The target is a lipocalin-like domain-containing protein from Niabella, or possibly one domain of it: MKTISRLFFAAAIVASIGFASCQRTKDALGLDTMYNSLSTGRWVAWTTTTSPGATMDNLPAGGYVSFNKNGTAWAYDGSGQQIGVQHNYSIIDTKTMVFDNVTYKIQENFAGSFKTLTLVNASAGVTTTQAFSR

The starting design is a 94-residue minibinder: NELEELIRLFQQMIRLIRQMLQYLRRQLQQLQQQMRNAGGGGGQQRQRIRQQMRALRLRIANYKQILAEYQQLLREAQRALREERRRHHHHHHQ

Backbone model:
Amino acid sequence: MKTISRLFFAAAIVASIGFASCQRTKDALGLDTMYNSLSTGRWVAWTTTTSPGATMDNLPAGGYVSFNKNGTAWAYDGSGQQIGVQHNYSIIDTKTMVFDNVTYKIQENFAGSFKTLTLVNASAGVTTTQAFSR
Amino acid sequence: NELEELIRLFQQMIRLIRQMLQYLRRQLQQLQQQMRNAGGGGGQQRQRIRQQMRALRLRIANYKQILAEYQQLLREAQRALREERRRHHHHHHQ
């Protein structure tokens, strides 16, 4: 009895969570506005810093990042040529972003737009910071 | 495992650095060709190309230094993972 009830309940929860979470993520938390802010214009600085480690500048001179509303991102050089590989992102809530399969805490408090985007993850004794600016 | 995640992180950093180095080296090759094609004409153009090549060489040198740092961090993480597995196996079976 309990095992069968848990299976039906779990299946219903997963289906309902999928529908409601997708819709709630975009509508109830204002995440559409965050996606719109990210995808508007060019991000002219992108670095990755690890501690321990170094700071890697991910853009050539004049380069930029564009975030697309569909959850993809690309780096470009100053002539608009795509560089490297496609990046993927998703905004989970106002303080949480997955970028390239790593979950980060968003350091900024979103108030309608981003001028900077600072993502921090701490795992295995290493702090990783993704820093974007426009 | 945390050390496995760290190894994947450093490998990702190394891949990004190598992609940037490949891009910059291609840009340097294009500028070298432009310098040859400019010949003796347009001294101002040749000076601009030399300045761009100098900037690229400096960036390439910097990325090679950062690459070496992450390659060392990766080796250290891999060694630490092997030691952790040996200690956990030894401790678990004693």

The site spans several target strands and their adjoining loops. The binder's first helix runs from target A124 and V126, past T128, T48 and M56, to P60, D77 and I83. Its second helix lies along the target stretch from T50 to L59, where binder R59 forms a salt bridge with target D57. All structures and binding effects described here are computed estimates that still await experimental confirmation.

Each variant is made from the best design so far, called the parent sequence, and compared with it.

## Variant 1: L16->N

Binder L16, in the first helix, only grazes target M56, N58 and H87. The interaction made by the L16->N variant is predicted to gain strength over the starting design. The asparagine keeps just a faint contact with target M56, so the contacts do not explain the gain, though a small amide may suit these partly polar surroundings better than leucine. This variant becomes the parent sequence.

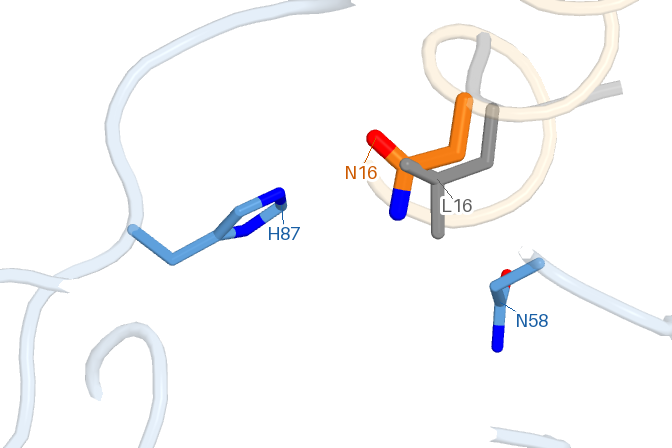
L16->N near target N58 and H87, with the old side chain in gray, the new one in orange and target residues in blue. Only one of the repeated predictions is pictured each time, with dashes for its possible hydrogen bonds; a bond that most other predictions lack is treated as absent in the text.

## Variant 2: E2->P

Binder E2, at the start of the first helix, rests against target A124 and hydrogen-bonds to its backbone. Introducing E2->P leaves the predicted affinity about the same. Proline retains the packing but loses the hydrogen bond, which suggests that the bond contributes little. Proline is also generally tolerated in a helix's first turn. The parent sequence keeps E2.

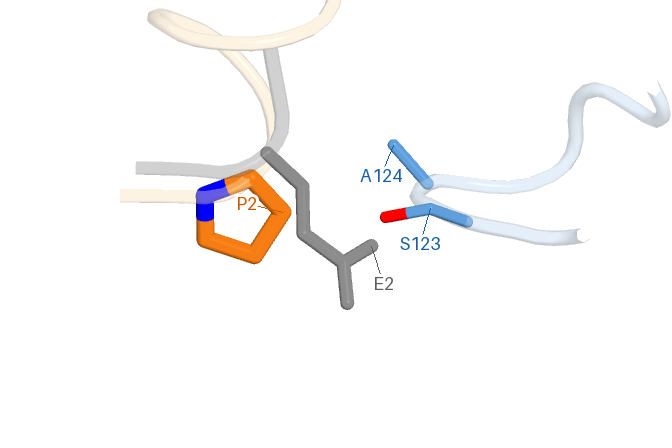
E2->P beside target S123 and A124.

## Variant 3: L9->E

Binder L9, in the first helix, packs against T128 on a target strand. The L9->E mutation severely compromises predicted affinity, and no reliable bound arrangement emerges. The likely cause is that a carboxylate in this position would give up its water without gaining a compensating partner. L9 stays.

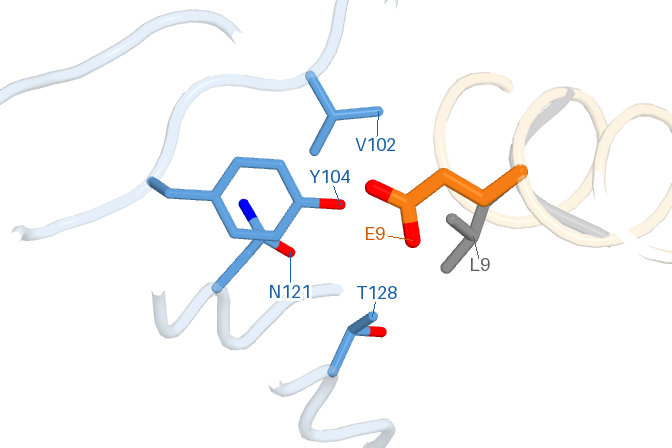
L9->E laid onto the parent's pose, with target V102, Y104, N121 and T128.

## Variant 4: M13->H, Y63->M and E69->Y

Binder M13, in the first helix, lies against target T48 and M56. In the second helix, Y63 meets target M56 and hydrogen-bonds to the backbone of D57, while E69 touches target G53. The bottom line on these mutations is far poorer predicted binding, with no dependable placement of the binder. Disturbed packing around target M56 is a plausible cause, but the blame cannot be assigned to any one mutation. None is kept.

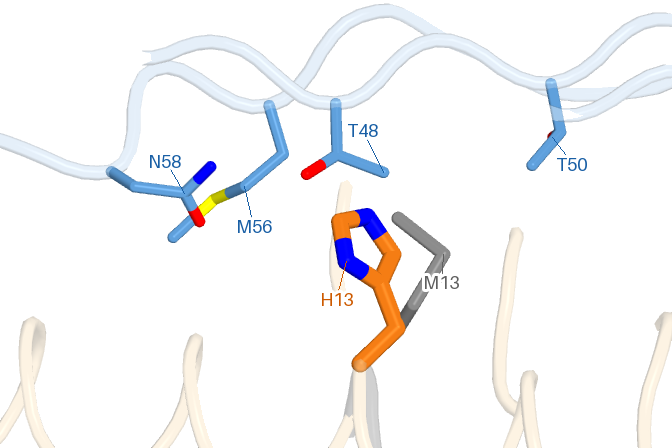
M13->H laid onto the parent's pose, with target T48, T50, M56 and N58.

## Variant 5: M13->E

Here binder M13, with its contacts to target T48 and M56, is changed alone. The M13->E variant is predicted to lose a great deal of strength against the parent sequence, and its position on the target becomes uncertain. A flexible, nonpolar methionine probably fits this threonine and methionine surface in a way that a charged group cannot. A similar polarity penalty may have affected the histidine in variant 4. M13 is retained.

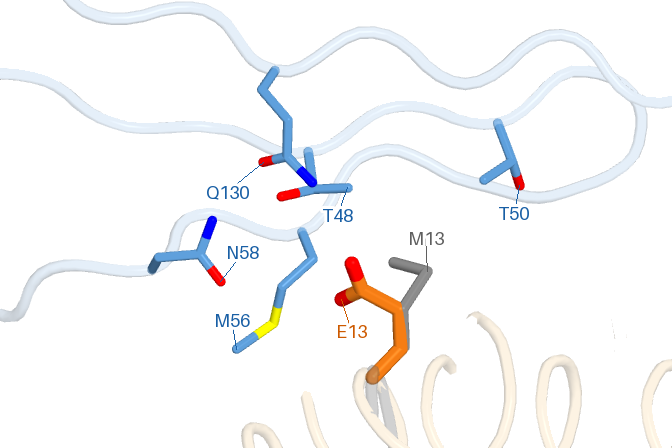
M13->E laid onto the parent's pose, with target T48, T50, M56, N58 and Q130.

## Variant 6: F10->M and L73->I

Binder F10, in the first helix, contacts target V126, and L73, in the second, brushes the target loop at P52 and G53. Introducing F10->M and L73->I has little effect on computed affinity. M10 has no persistent target contact, and I73 only skims target P52.

The start of the first helix gains contacts, including a hydrogen bond from binder E5 to target N121, while the second helix loses packing on target G53, A54 and M56. These changes may offset each other. The parent sequence is unchanged.

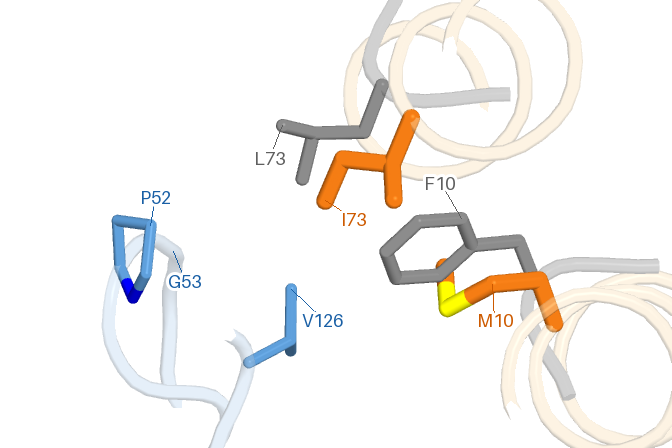
L73->I and F10->M with target P52, G53 and V126.

## Variant 7: F10->L and I66->M

Binder F10 again starts against target V126, while I66, in the second helix, sits on target A54. The F10->L and I66->M mutations compromise predicted affinity. L10 makes no lasting contact, M66 reaches to target M56, and the binder shifts. It gains contacts with target D100, V102 and S123 but loses the one between binder E69 and target G53.

Because position 10 also lost its contact in variant 6 without a net penalty, suspicion falls on the longer side chain at 66, although that mutation is not isolated. Both are discarded.

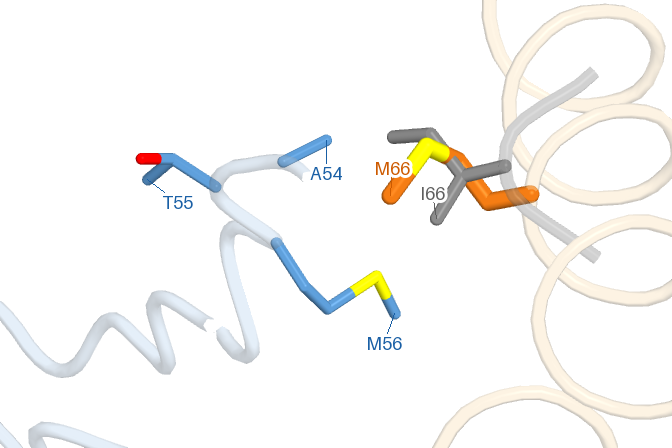
I66->M beside target A54, T55 and M56.

## Variant 8: L9->Y, I17->L and R59->T

In the parent sequence, binder L9 touches target T128, I17 touches target M56, and R59 hydrogen-bonds to the backbone of target L59. Taken together, the three mutations give much poorer predicted binding.

The binder adopts a different pose. Y9 now lies against target L59, P60 and I83 and bonds to the backbone of N58, far from the leucine's former place. L17 still meets target M56, while T59 only grazes target V102. Tyrosine may be too bulky for the original position, but losing the arginine could matter as well. Nothing is carried forward.

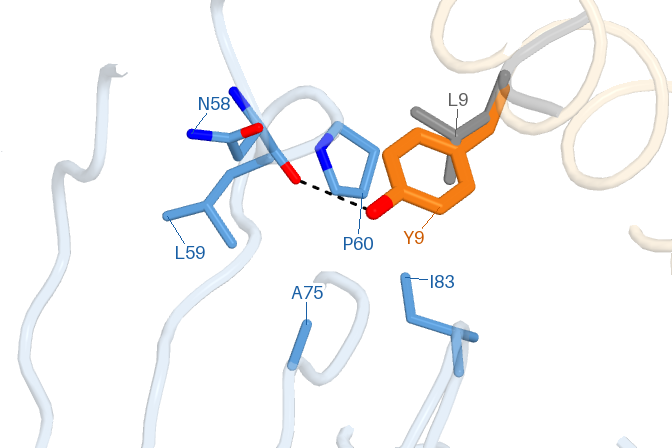
L9->Y with the parent binder laid onto the variant's pose, showing target N58, L59, P60, A75 and I83.

## Variant 9: L6->F and Y23->R

These positions lie toward opposite ends of the first helix's contact face. Binder L6 nestles against target A124 and V126, and Y23 packs against target P60, D77 and I83 while hydrogen-bonding to D77. The L6->F, Y23->R variant is predicted to bind far more weakly than the parent sequence, and no trustworthy complex is obtained.

Phenylalanine may crowd the target turn around A124, or arginine may fit poorly in the tyrosine's place despite the nearby acid. The two effects cannot be separated, and neither mutation is adopted.

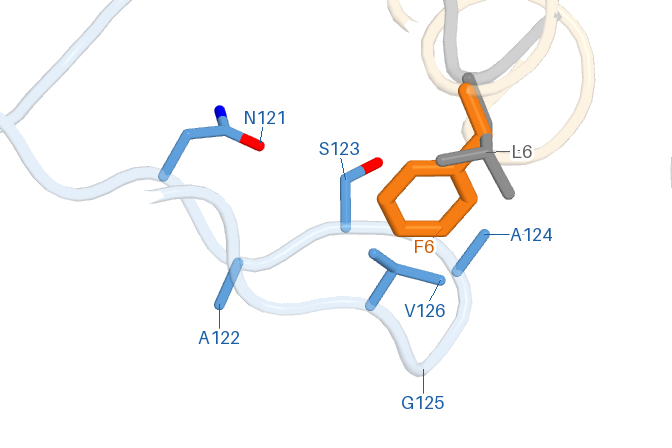
L6->F laid onto the parent's pose, with target N121, A122, S123, A124, G125 and V126.

## Variant 10: E5->T, Y70->W and L73->M

Binder E5 lightly touches target S123. In the second helix, Y70 packs against target T50 and hydrogen-bonds to it and to the backbone of A54, while L73 skims target P52 and G53. Introducing E5->T, Y70->W and L73->M increases the predicted affinity.

T5 settles against target S123. W70 spreads over target T48, T50 and M56, keeping a hydrogen bond to T50, and M73 reaches target P52, G53 and V126. Binder E2, L3 and L9 also gain packing. The broad indole seems well suited to covering the strand surface while still donating a hydrogen bond, but the gain belongs to the set as a whole. All three enter the parent sequence.

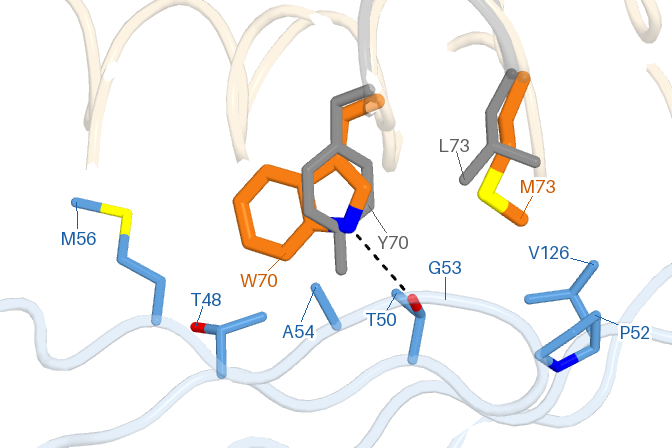
Y70->W and L73->M with target T48, T50, P52, G53, A54, M56 and V126.

## Variant 11: I17->V and L24->Y

Binder I17 rests on target M56, whereas L24, farther along the first helix, has no consistent target contact. The I17->V and L24->Y mutations boost predicted affinity. V17 still touches target M56, and Y24 reaches target P60, a plausible benefit because aromatic rings stack well on proline.

The neighboring contacts rearrange. Binder R8 bonds to the backbone of target N101, and binder N16 meets target V85 and H87. Meanwhile binder M20 leaves target M56 and L59, and binder Y23 leaves target P60. This variant becomes the parent sequence.

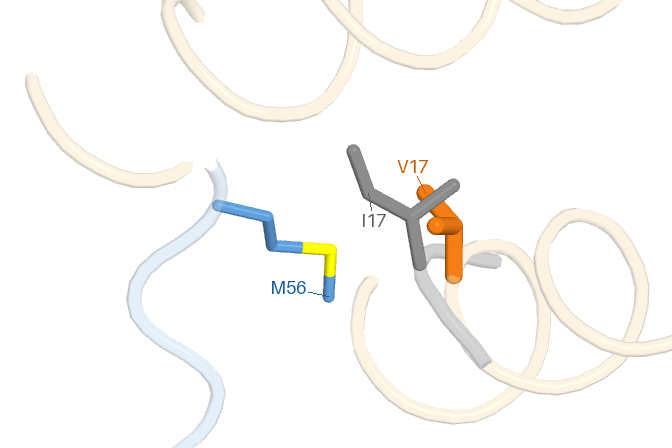
I17->V beside target M56.

## Variant 12: R15->M, Y23->D and M73->A

Binder R15 lies against target V85, Y23 against target D77 and I83 with a hydrogen bond to D77, and M73 against target P52, G53 and V126. The net result of these mutations is essentially unchanged predicted binding.

M15 keeps the contact with target V85, while A73 makes no steady contact. D23 touches target I83 and bonds to the backbone of G84. Binder Q27 takes over hydrogen bonding to target D77, binder Y24 moves from target P60 to I83, and binder R59 trades its salt bridge with target D57 for a backbone hydrogen bond. Such substitute contacts may explain why tyrosine at 23 is dispensable here. The parent sequence stands.

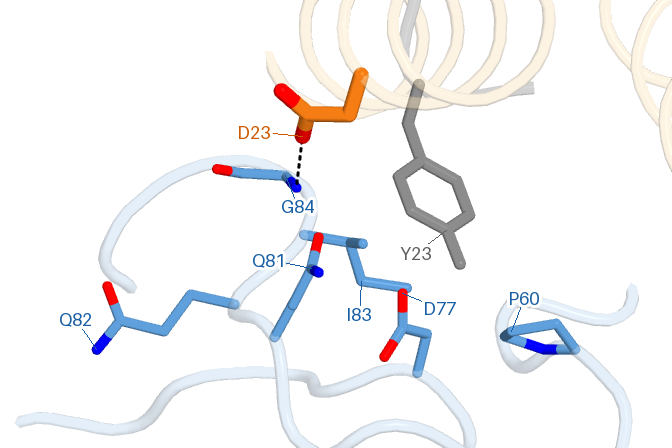
Y23->D with target P60, D77, Q81, Q82, I83 and G84.

## Variant 13: V17->I

This mutation restores the original isoleucine at binder position 17, where valine touches target M56. The V17->I variant is predicted to keep roughly the strength of the parent sequence. Isoleucine makes the same contact, although binder M13 loses its packing on target T50. Since undoing the valine costs little, the gain in variant 11 probably comes mainly from L24->Y. V17 remains in the parent sequence.

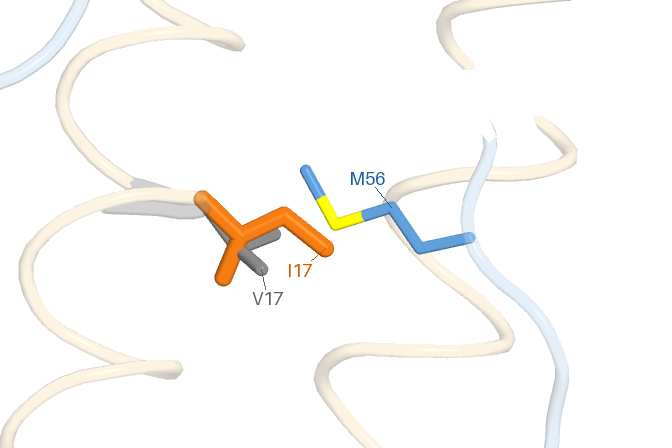
V17->I beside target M56.

## Variant 14: V17->A, Q19->N and Q22->R

In the first helix, binder V17 contacts target M56, Q19 lies along target G84 and V85, and Q22 has no regular target partner. Introducing these three mutations leaves the modelled affinity much as it was.

The shorter A17 and N19 keep the same partners, and R22 likewise makes no steady contact. Binder Y23 regains target P60, while binder M13 and M73 lose target T50 and G53, respectively. Positions 17 and 19 appear to lie close enough to the target that smaller side chains suffice. The mutations are not taken up.

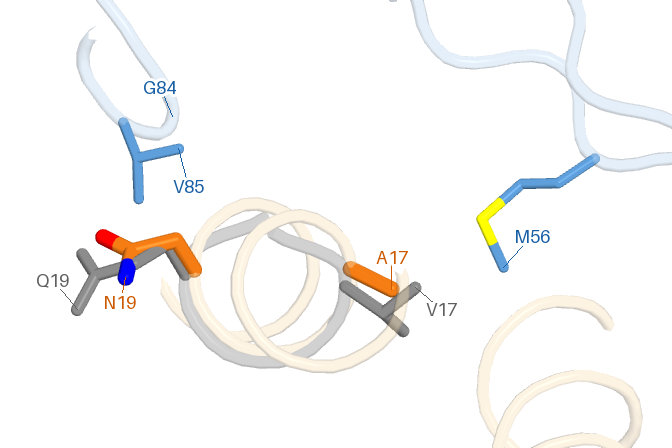
Q19->N and V17->A with target M56, G84 and V85.

## Variant 15: M13->F and W70->F

Binder M13 and W70 approach target T50 from different helices. W70 also hydrogen-bonds to that threonine and covers target T48 and M56. The M13->F and W70->F mutations lower the predicted affinity.

F13 spreads across target T48, T50 and T128, and binder F10 also reaches target T50, but F70 retains only target M56 and cannot donate a hydrogen bond. Binder R8, L9 and N16 lose contacts with target N101, N121 and V85, respectively. Either the missing indole or crowding by the ring at 13 could account for the decline. The parent sequence keeps M13 and W70.

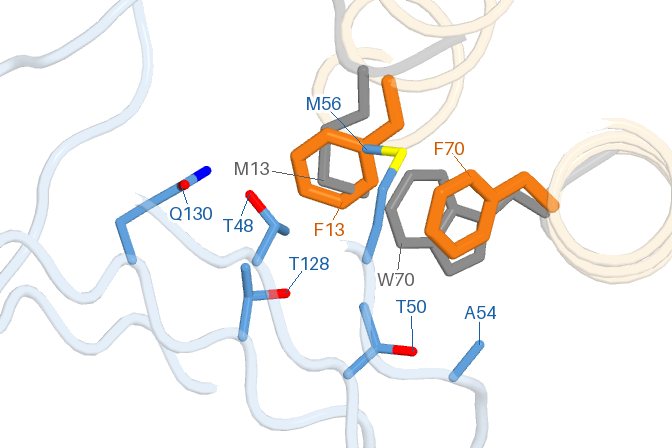
M13->F and W70->F with target T48, T50, A54, M56, T128 and Q130.

## Variant 16: Y63->H

Binder Y63 packs against target M56 and hydrogen-bonds to the backbone of target D57. The bottom line on Y63->H is predicted binding that is about the same. Histidine preserves the packing without the hydrogen bond, which suggests that a ring against M56 is enough. Elsewhere, binder L9 gains target Y104 and binder M20 gains target M56 and N58, while binder R8 and N16 lose contacts. Y63 is kept.

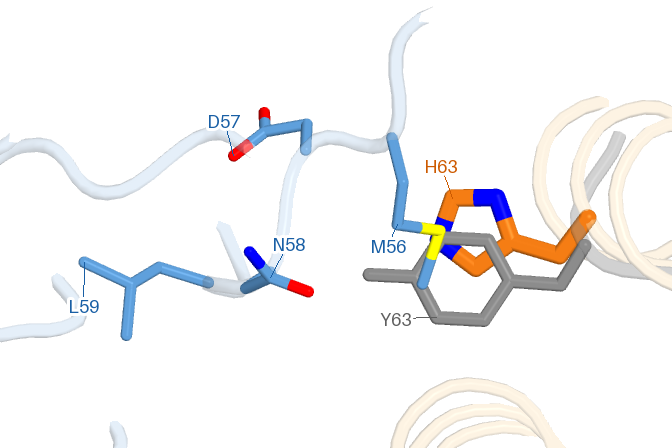
Y63->H with target M56, D57, N58 and L59.

## Variant 17: M73->S

Binder M73 touches target P52, G53 and V126. The M73->S variant is expected to bind about as strongly as the parent sequence. Serine has no sustained target contact, and binder T5 and L9 lose their packing on target S123 and N121, respectively.

As with alanine in variant 12, the methionine's contacts seem expendable. This points to W70, T5 or both as the likelier source of the gain in variant 10. The parent sequence retains M73.

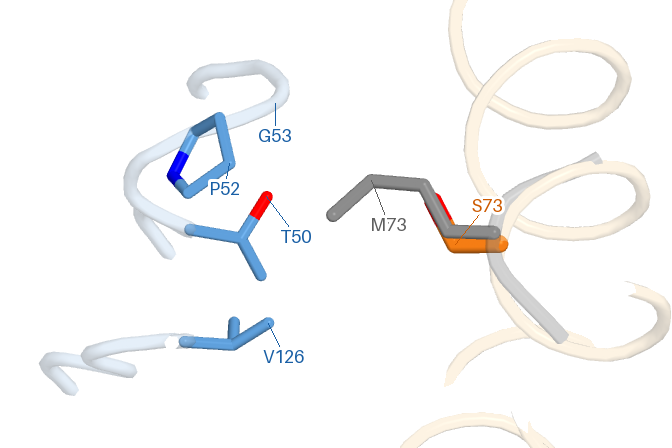
M73->S with target T50, P52, G53 and V126.

## The resulting design

The best design overall is variant 11, which carries E5->T, L16->N, I17->V, L24->Y, Y70->W and L73->M. It is predicted to bind far better than the starting design, with a confidently modelled interface.

Its sequence is: NELETLIRLFQQMIRNVRQMLQYYRRQLQQLQQQMRNAGGGGGQQRQRIRQQMRALRLRIANYKQILAEWQQMLREAQRALREERRRHHHHHHQ

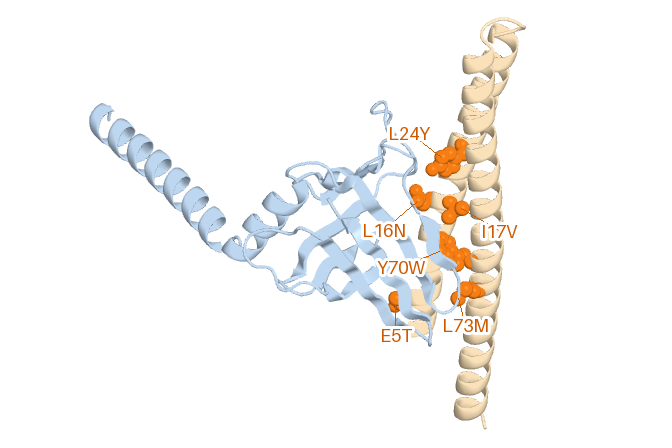
The whole final complex, with the target in pale blue, the binder in pale orange and side chains that differ from the start as orange spheres.

## What this target wants from a binder

The predictions favor nonpolar side chains of moderate size where the first helix crosses the target strands: leucine at binder position 9, against target V102, N121 and T128, and methionine at 13, near target T50. Glutamate at either position is enough to disrupt the modelled complex. Rings at these positions also fare poorly, though only in combination with other mutations.

Around this core, the predictions favor asparagine over leucine at binder position 16, near target V85 and H87, and tyrosine at 24, beside target P60. On the second helix they favor a ring at 63 against target M56 and, less certainly, tryptophan at 70, which covers target T48, T50 and M56 and bonds to T50. Binder L6, R59 and I66 are prudent to keep, since each is replaced only in variants with weaker predicted binding, though never alone.

There is more freedom at binder positions 2 and 73, and position 17 accepts alanine, valine or isoleucine. Positions 15, 19, 22 and 23 tolerate certain changes in combination. The clearest thing to avoid, on these predictions, is an acidic side chain where positions 9 and 13 meet the target's strands.